# Shaping a minibinder against deoxyribose-phosphate aldolase

The binder covers a surface of bacterial deoxyribose-phosphate aldolase made of two neighboring strands, their loops and the helices on either side. It meets this surface with three strands, a helix and connecting loops. Every structure and binding effect described here is a model's prediction, and none is an experimental finding.

Target sequence: MEMSSYIDHTLLDPEATKEAVEALCKEAITYGFATVCVHPYWVPFAKEILETSSVGITSVIGFPLGMTTKKVKAMETLDCIEKGATEIDMVINIGALKSKQYEEVEDDIREVVEAAKGKTVKVIIETGTLTEEEKVKACELSMSAGATFVKTSTGFGKGQGTSK

Starting design, 77 residues: MSKEEVKERLEEVLKEFPDVASVYVDAIELKDFTLLLFYLEIRGFKEIEKILEVINEIFKEFGPEVKFRITAERDPR

Predicted starting complex, target first:
């Protein structure tokens, strides 16, 4: 059960029903997971279900492509925090990373970290599209910007892990 | 135990559980520590407590210097 506190119990399929989100939340309570991870739309509903539990709410930001503007990512972050999110999973700006626009990548992450107001920020770097050197750089920029964790995939590009 | 061995053991052992649809683990070596990126797709919870115990036992052998969070994606049904 201690390992359960490291799990973000995730449902991000766009056709997921309200009933599936409810089941996700109840499972997280039952098994003591760290958070449920949902789209911003579901954050208030998850909060209703999880209100009396210790299970947190992770919302995705700029998901799945990472290519919304940093201002929009920050606004989406603040909105989710106000509605009950306790953690944030943002998607890195992959195009800027591959263009070696490192200040833009870092600023994009920093805007989300600042909007999160001290809540945990995790950065999805979509490892299947990155070289080893790019993975290291993405992690370094994420840490420099104040992110707490890095995550491997949105689930939309790879489903099954390794490409090539 | 090396980071590559942890990756292999997690993938081999967890794929034996019927409730596990897929496993992906990557280890990224940084200057001061290793990041372990862990993705798990779950189709059921029949043996979830045993799955978690196995993960915990493997991570104990690896040590506390690894920073991680696990993404456990639920079947959307």
């Amino acid at each position: 059960m201690e390992m359960s506190s490291y799990i973000d119990h995730t449902l991000l399929d766009p056709e997921a029903t309200k009933e599936a989100v409810e089941a996700l939340c109840k499972e997280a309570i039952t098994y003591g997971f760290a958070t449920v991870c949902v789209h911003p739309y579901w954050v208030p509903f998850a909060k209703e279900i999880l209100e009396t539990s210790s299970v947190g709410i992770t919302s995705v930001i700029g998901f799945p492509l990472g290519m919304t503007t940093k201002k929009v990512k920050a606004m989406e972050t603040l909105d989710c925090i106000e509605k009950g999110a306790t953690e944030i999973d943002m998607v890195i700006n992959i195009g800027a990373l591959k263009s070696k626009q490192y200040e833009e990548v870092e600023d994009d992450i920093r805007e989300v970290v600042e909007a999160a107001k001290g809540k945990t920020v995790k950065v999805i770097i979509e490892t299947g599209t990155l070289t080893e050197e790019e993975k290291v750089k993405a992690c370094e920029l994420s840490m420099s910007a104040g992110a707490t964790f890095v995550k491997t995939s949105t689930g939309f590009g790879k489903g099954q892990g390794t490409s090539k | 135990m090396s980071k590559e061995e942890v990756k292999e053991r997690l993938e081999e052992v967890l794929k034996e559980f019927p409730d596990v649809a897929s496993v992906y683990v990557d280890a990224i070596e940084l200057k001061d520590f290793t990041l372990l990126l862990f993705y798990l797709e779950i189709r059921g919870f029949k043996e979830i407590e045993k799955i978690l115990e196995v993960i915990n036992e493997i991570f104990k052998e690896f040590g506390p210097e690894v920073k991680f969070r696990i993404t456990a994606e639920r079947d959307p049904r």

Each variant makes one or more swaps in the binder and is compared with the working design, the best one so far.

## The binder's strands and their neighbors

What happens with I48V in helix 2 and R69N in strand 3? The variant ranks about level with the starting design, and neither swap is kept. Valine still touches the target's Y31, as isoleucine does. Asparagine gives up arginine's salt bridges to target D8 and E87 and its contacts with Y6 and F149, and rests against K122. It also removes a positive charge from beside that lysine, which may offset the losses.

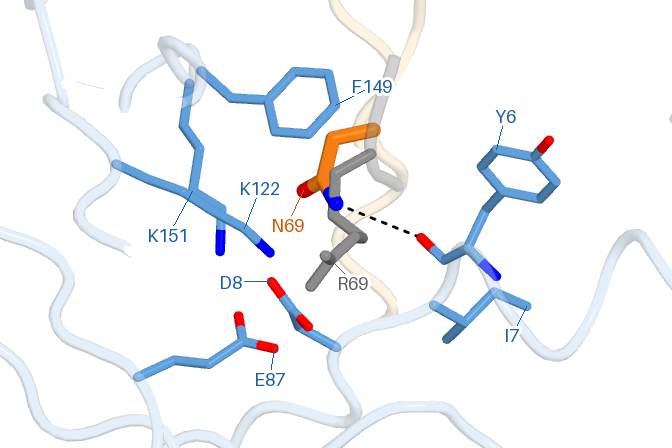
R69N near target D8, E87 and K122, with the old side chain in gray, the new one in orange and target residues in blue. These views use one predicted model apiece and draw its polar contacts as dashes; the description keeps to bonds found in a majority of the models.

How does L37H, in strand 2, fare? It is computed to be favorable and enters the working design. Leucine lies against target V150, K151 and T152. Histidine lets go of V150 but hydrogen-bonds to both the side chain and backbone of T152, while the binder's D26 gains a hydrogen bond to target T127. The likely lesson is that this spot offers polar partners that leucine cannot use.

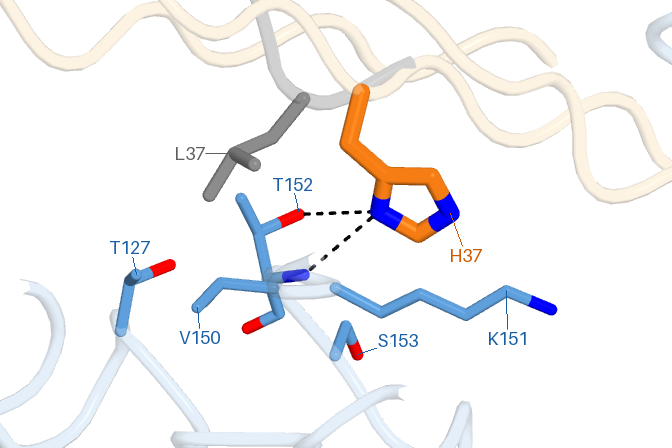
L37H beside target V150, K151 and T152.

What does F68Y do in strand 3? The ranking hardly moves, so phenylalanine stays. Either ring sits against the target's M3 and Y6, and the added hydroxyl finds no new partner.

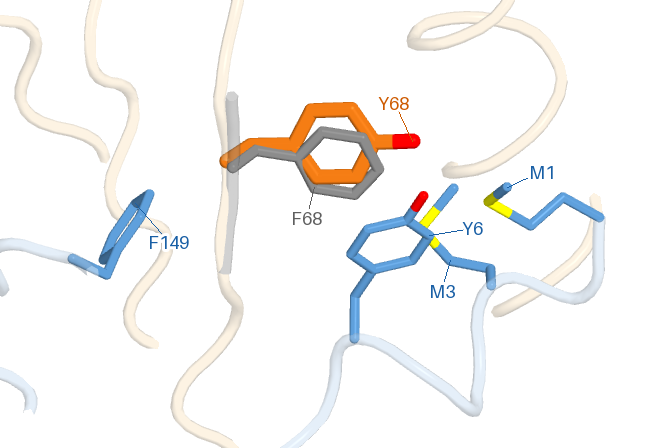
F68Y with target M3 and Y6.

What about K67I and R69M in strand 3, with P76V in the tail? This variant underperforms in silico and is set aside. Isoleucine turns a glancing contact with target F149 into a firmer one, and valine meets D13 as proline does. Methionine lies along target K122, F149 and K151, without arginine's salt bridges. Those bridges also vanish with R69N at no net cost, so they are an incomplete explanation. Here the binder's I70 additionally loses its backbone hydrogen bond to target Y6, which may loosen the strand pairing.

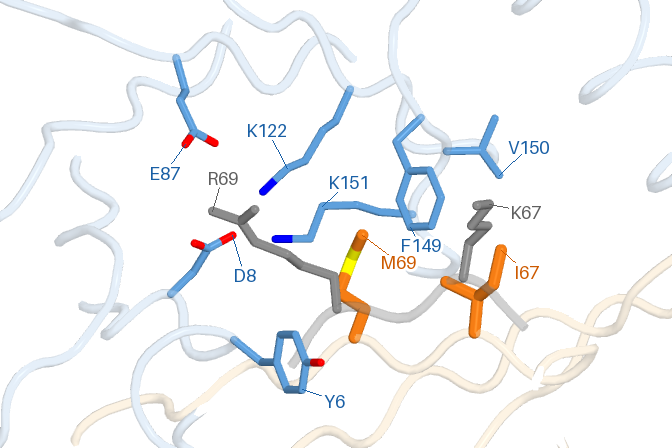
R69M and K67I near target D8, E87, K122 and F149.

## The loop between strands 1 and 2

How does this loop respond to F33Y? The computed effect is neutral, and the swap is dropped. The binder's phenylalanine rests on target M143, whereas tyrosine only grazes it. That contact apparently carries little weight here.

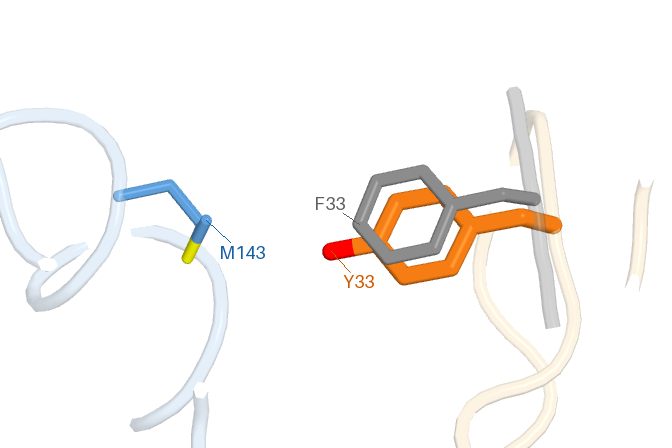
F33Y next to target M143.

And what of L30Y in the same loop? It too ranks about even, so leucine remains. Leucine touches V136 and C139 on a target helix. The larger tyrosine leaves V136, keeps C139 and reaches E140 and M143, seemingly trading one patch for another of similar value.

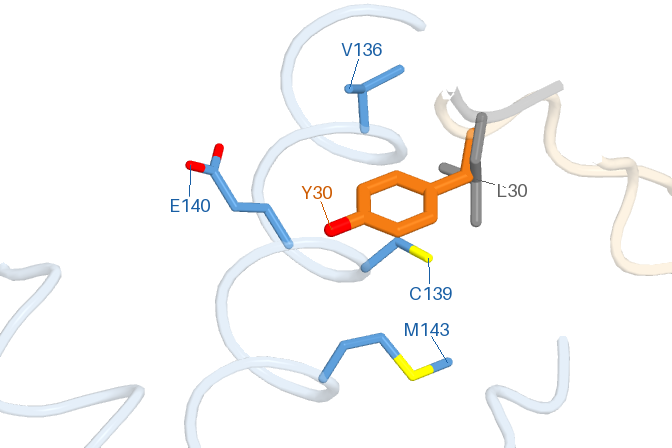
L30Y along target V136, C139, E140 and M143.

## Around the end of strand 3

What follows from R74E, in strand 3? The variant ranks far lower, the model cannot place it reliably on the target, and it is discarded. Arginine lies across target H9, L24 and E27, forms a salt bridge with E27 and pairs its backbone with T10. Glutamate would bring a negative charge toward E27, so repulsion is a plausible cause, though there is no dependable structure to confirm it.

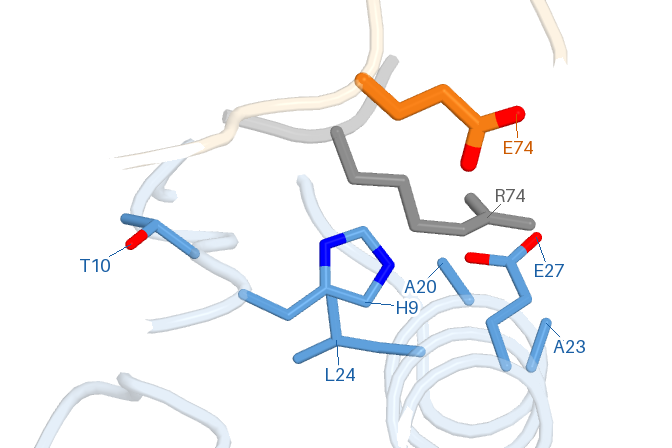
R74E with target H9, T10, L24 and E27.

Where does R74H lead, together with Y39Q in strand 2? The pair is computed to be unfavorable and is not kept. Histidine preserves the backbone bond to target T10 and touches H9, L11 and L24, but loses E27. Glutamine only brushes target S153 and G155, where tyrosine sits against G155. The missing salt bridge is a reasonable suspect, but either swap could contribute.

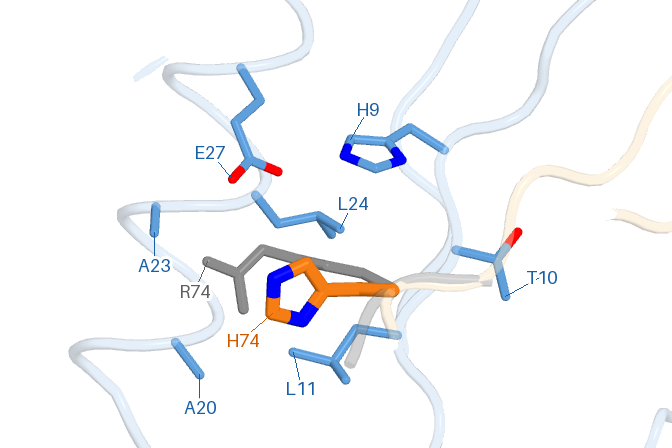
R74H among target H9, L11, L24 and E27.

What comes of L36H in strand 2, F45M in a loop and R77A at the tip of the tail? Together they rank lower, leaving the working design unchanged. Methionine meets the same target residues as phenylalanine: H9, E27, Y31 and F33. The other swaps erase faint contacts with target F149 and A20, and the binder's D26 loses its hydrogen bond to T127. A flexible chain may fill the aromatic patch less well than a ring, but the contacts single out no cause.

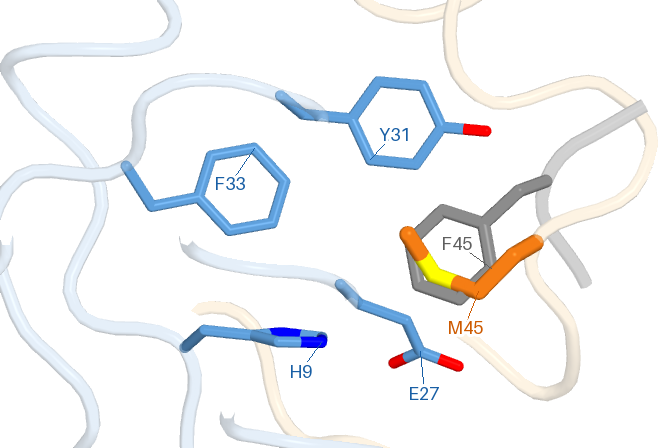
F45M facing target H9, E27, Y31 and F33.

## The outer strands and helix 2

How do I28M in strand 1 and E73L in strand 3 compare with the working design? They make no appreciable computed difference, and neither is adopted. Methionine keeps isoleucine's contacts with target K135 and C139 and adds I125. Leucine settles against target T10, which glutamate scarcely reaches. Meanwhile the binder's A72 loses a hydrogen bond to target H9, and H37 fits less closely against T152, so gains and losses may cancel.

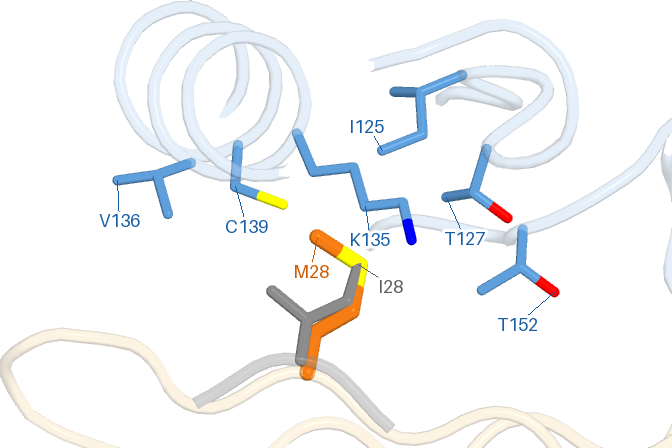
I28M near target I125, K135 and C139.

What is the effect of N56M, in helix 2? It underperforms in silico, so asparagine stays. Methionine retains the contact with target M3 and adds E2, which does not explain the drop. Perhaps this position, beside the target's N-terminus, is better served by a polar side chain.

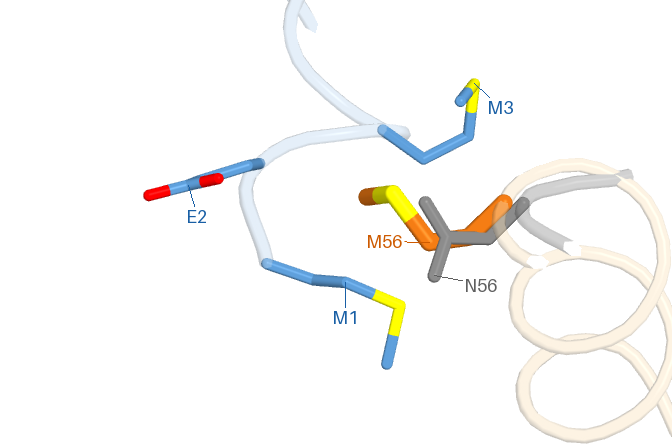
N56M beside target E2 and M3.

## Across the binder's sheet

What does L35F bring to strand 2? The variant ranks higher and becomes the working design. Leucine touches target F149 and V150, and phenylalanine holds both while extending to C139 and M143. The binder's K67 also comes to rest on F149. The ring may help by covering more nonpolar surface than leucine, though that need not be the only way to suit this position.

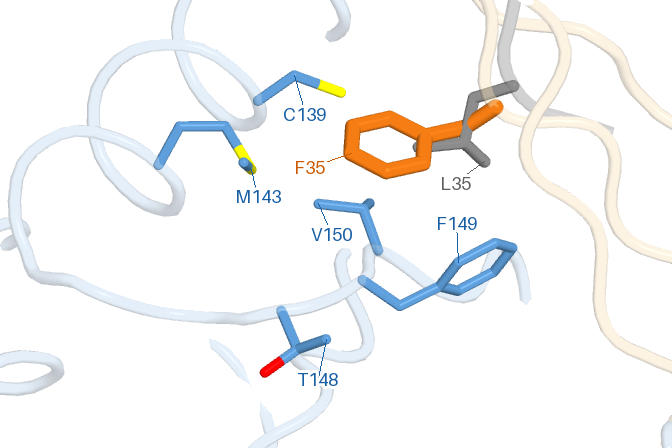
L35F with target C139, M143, F149 and V150.

How do L30M in the loop and F59I in helix 2 perform together? They outperform the working design in silico, and both are carried forward. Methionine keeps target V136 and C139 and adds E140, while isoleucine largely withdraws from the M3 contact that phenylalanine makes. Elsewhere, the binder's K3 gains a salt bridge to target E132, I28 reaches V136 and L52 reaches I7. Slightly better seating across the interface could be responsible, and neither swap can be credited alone.

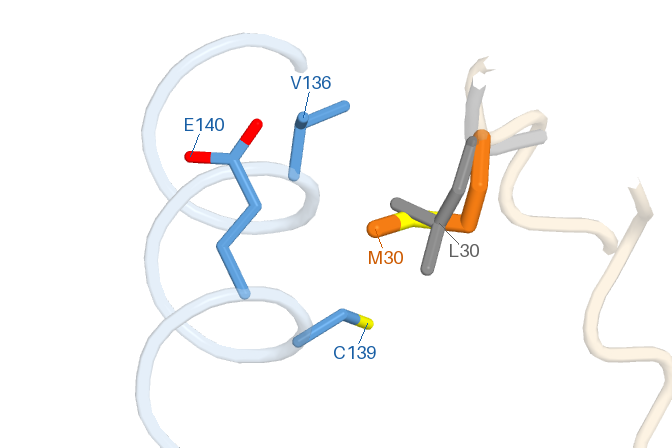
L30M along target V136, C139 and E140.

What results from F38I in strand 2, with F68A and R74K in strand 3? The set is computed to be unfavorable and is left behind. Lysine reproduces arginine's contacts, including the salt bridge to target E27. Alanine keeps target Y6 but loses M3, and residue 38 has no lasting target contact in either form. Removing two aromatic rings may weaken the interface or the binder's own core, so this variant cannot tell us whether lysine alone would serve.

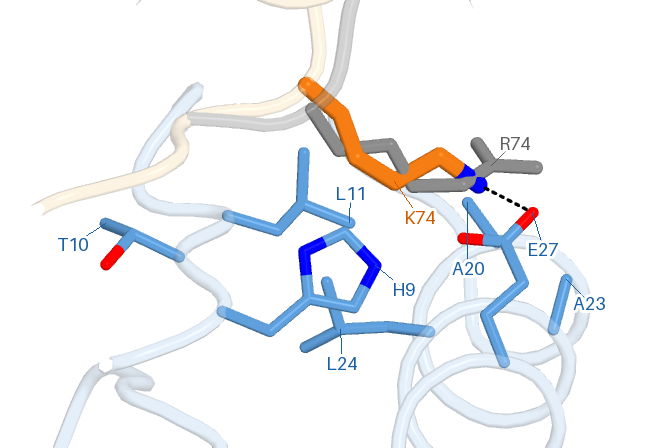
R74K with target H9, T10, L24 and E27.

What about D26E in strand 1, N56E in helix 2 and A72F in strand 3? The combination ranks higher, and all three join the working design. E26 keeps the salt bridge to target K135, although it loses the hydrogen bond to T127 and approaches the like charge of E132. E56 touches target M1 and M3, as asparagine does by this stage. F72 gives up alanine's hydrogen bond to target H9 but preserves backbone pairing with D8 and T10, and lays its ring against the target's I7, H9 and F33. Filling that largely nonpolar space is an appealing explanation, though the swap is never tested alone.

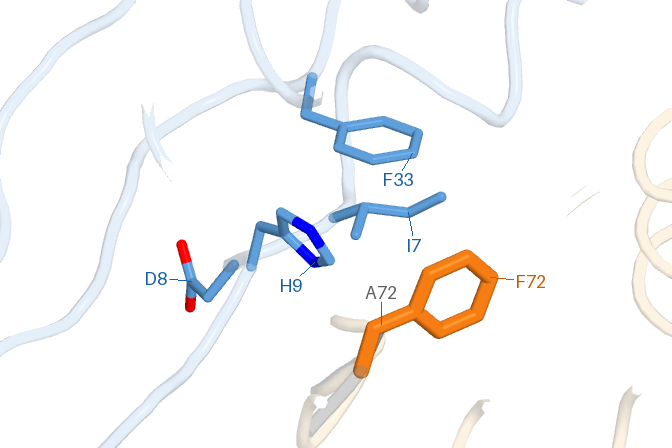
A72F against target I7, H9 and F33.

How does the design respond to F35P in strand 2 and P76H in the tail? This pair outperforms in silico and is kept. Proline retains target F149 and V150 but gives up the ring's reach to C139 and M143. Histidine lightly touches target L11 and A20, where P76 has no lasting contact. The binder's F33 returns to target M143, and E26 hydrogen-bonds to T127. A large side chain at 35 is evidently optional. Proline might stiffen the start of the strand, but the contacts do not establish why the pair gains.

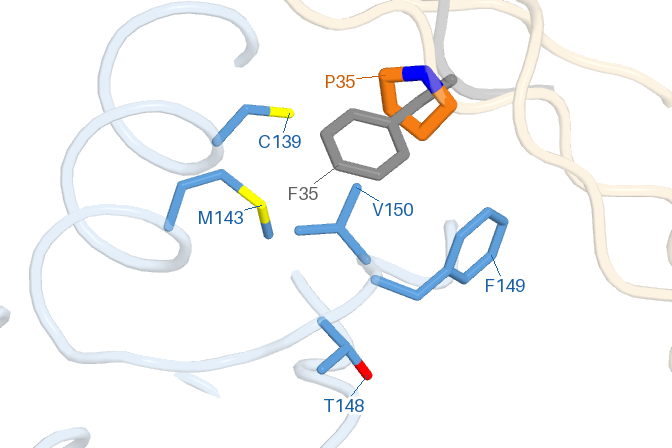
F35P beside target C139, M143, F149 and V150.

## The whole interface

That variant is the best overall. It carries D26E, L30M, L35P, L37H, N56E, F59I, A72F and P76H, ranks far higher than the starting design, and has a confidently predicted interface.

Final design: MSKEEVKERLEEVLKEFPDVASVYVEAIEMKDFTPLHFYLEIRGFKEIEKILEVIEEIIKEFGPEVKFRITFERDHR

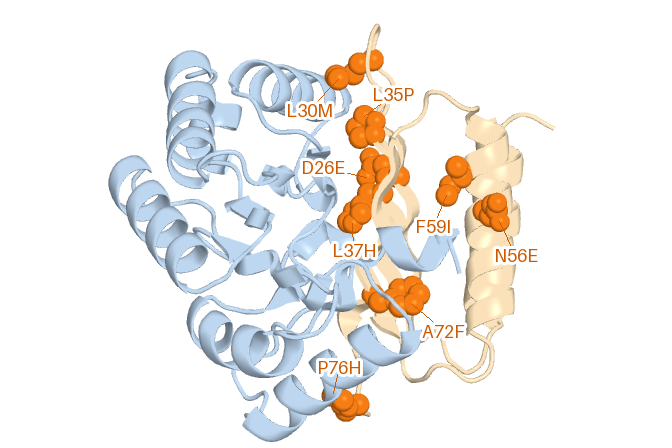
The final complex, with the target in pale blue, the binder in pale orange and side chains that differ from the start as orange spheres.

The predictions favor a binder whose strand 3 pairs with the target's backbone, from binder positions 70, 72 and 74 to target Y6, D8 and T10. Arginine at 74, facing target E27, is the best-supported choice, and an acid there is the clearest thing to avoid. Histidine at 37 supplies hydrogen bonds to target T152, while an acid at 26 pairs with K135.

Around these polar anchors, the preferred designs place aromatic rings at 45 and 72 near the target's H9 and F33, and another at 68 against M3 and Y6, though this evidence comes from combined swaps. Nonpolar side chains at 28 and 30 cover target V136 and C139. Position 35 does well with phenylalanine or, alongside H76, proline against target F149 and V150.

The models give little reason to put tyrosine at 30, 33 or 68, and they disfavor methionine at 56. Touching more target residues does not by itself improve predicted binding.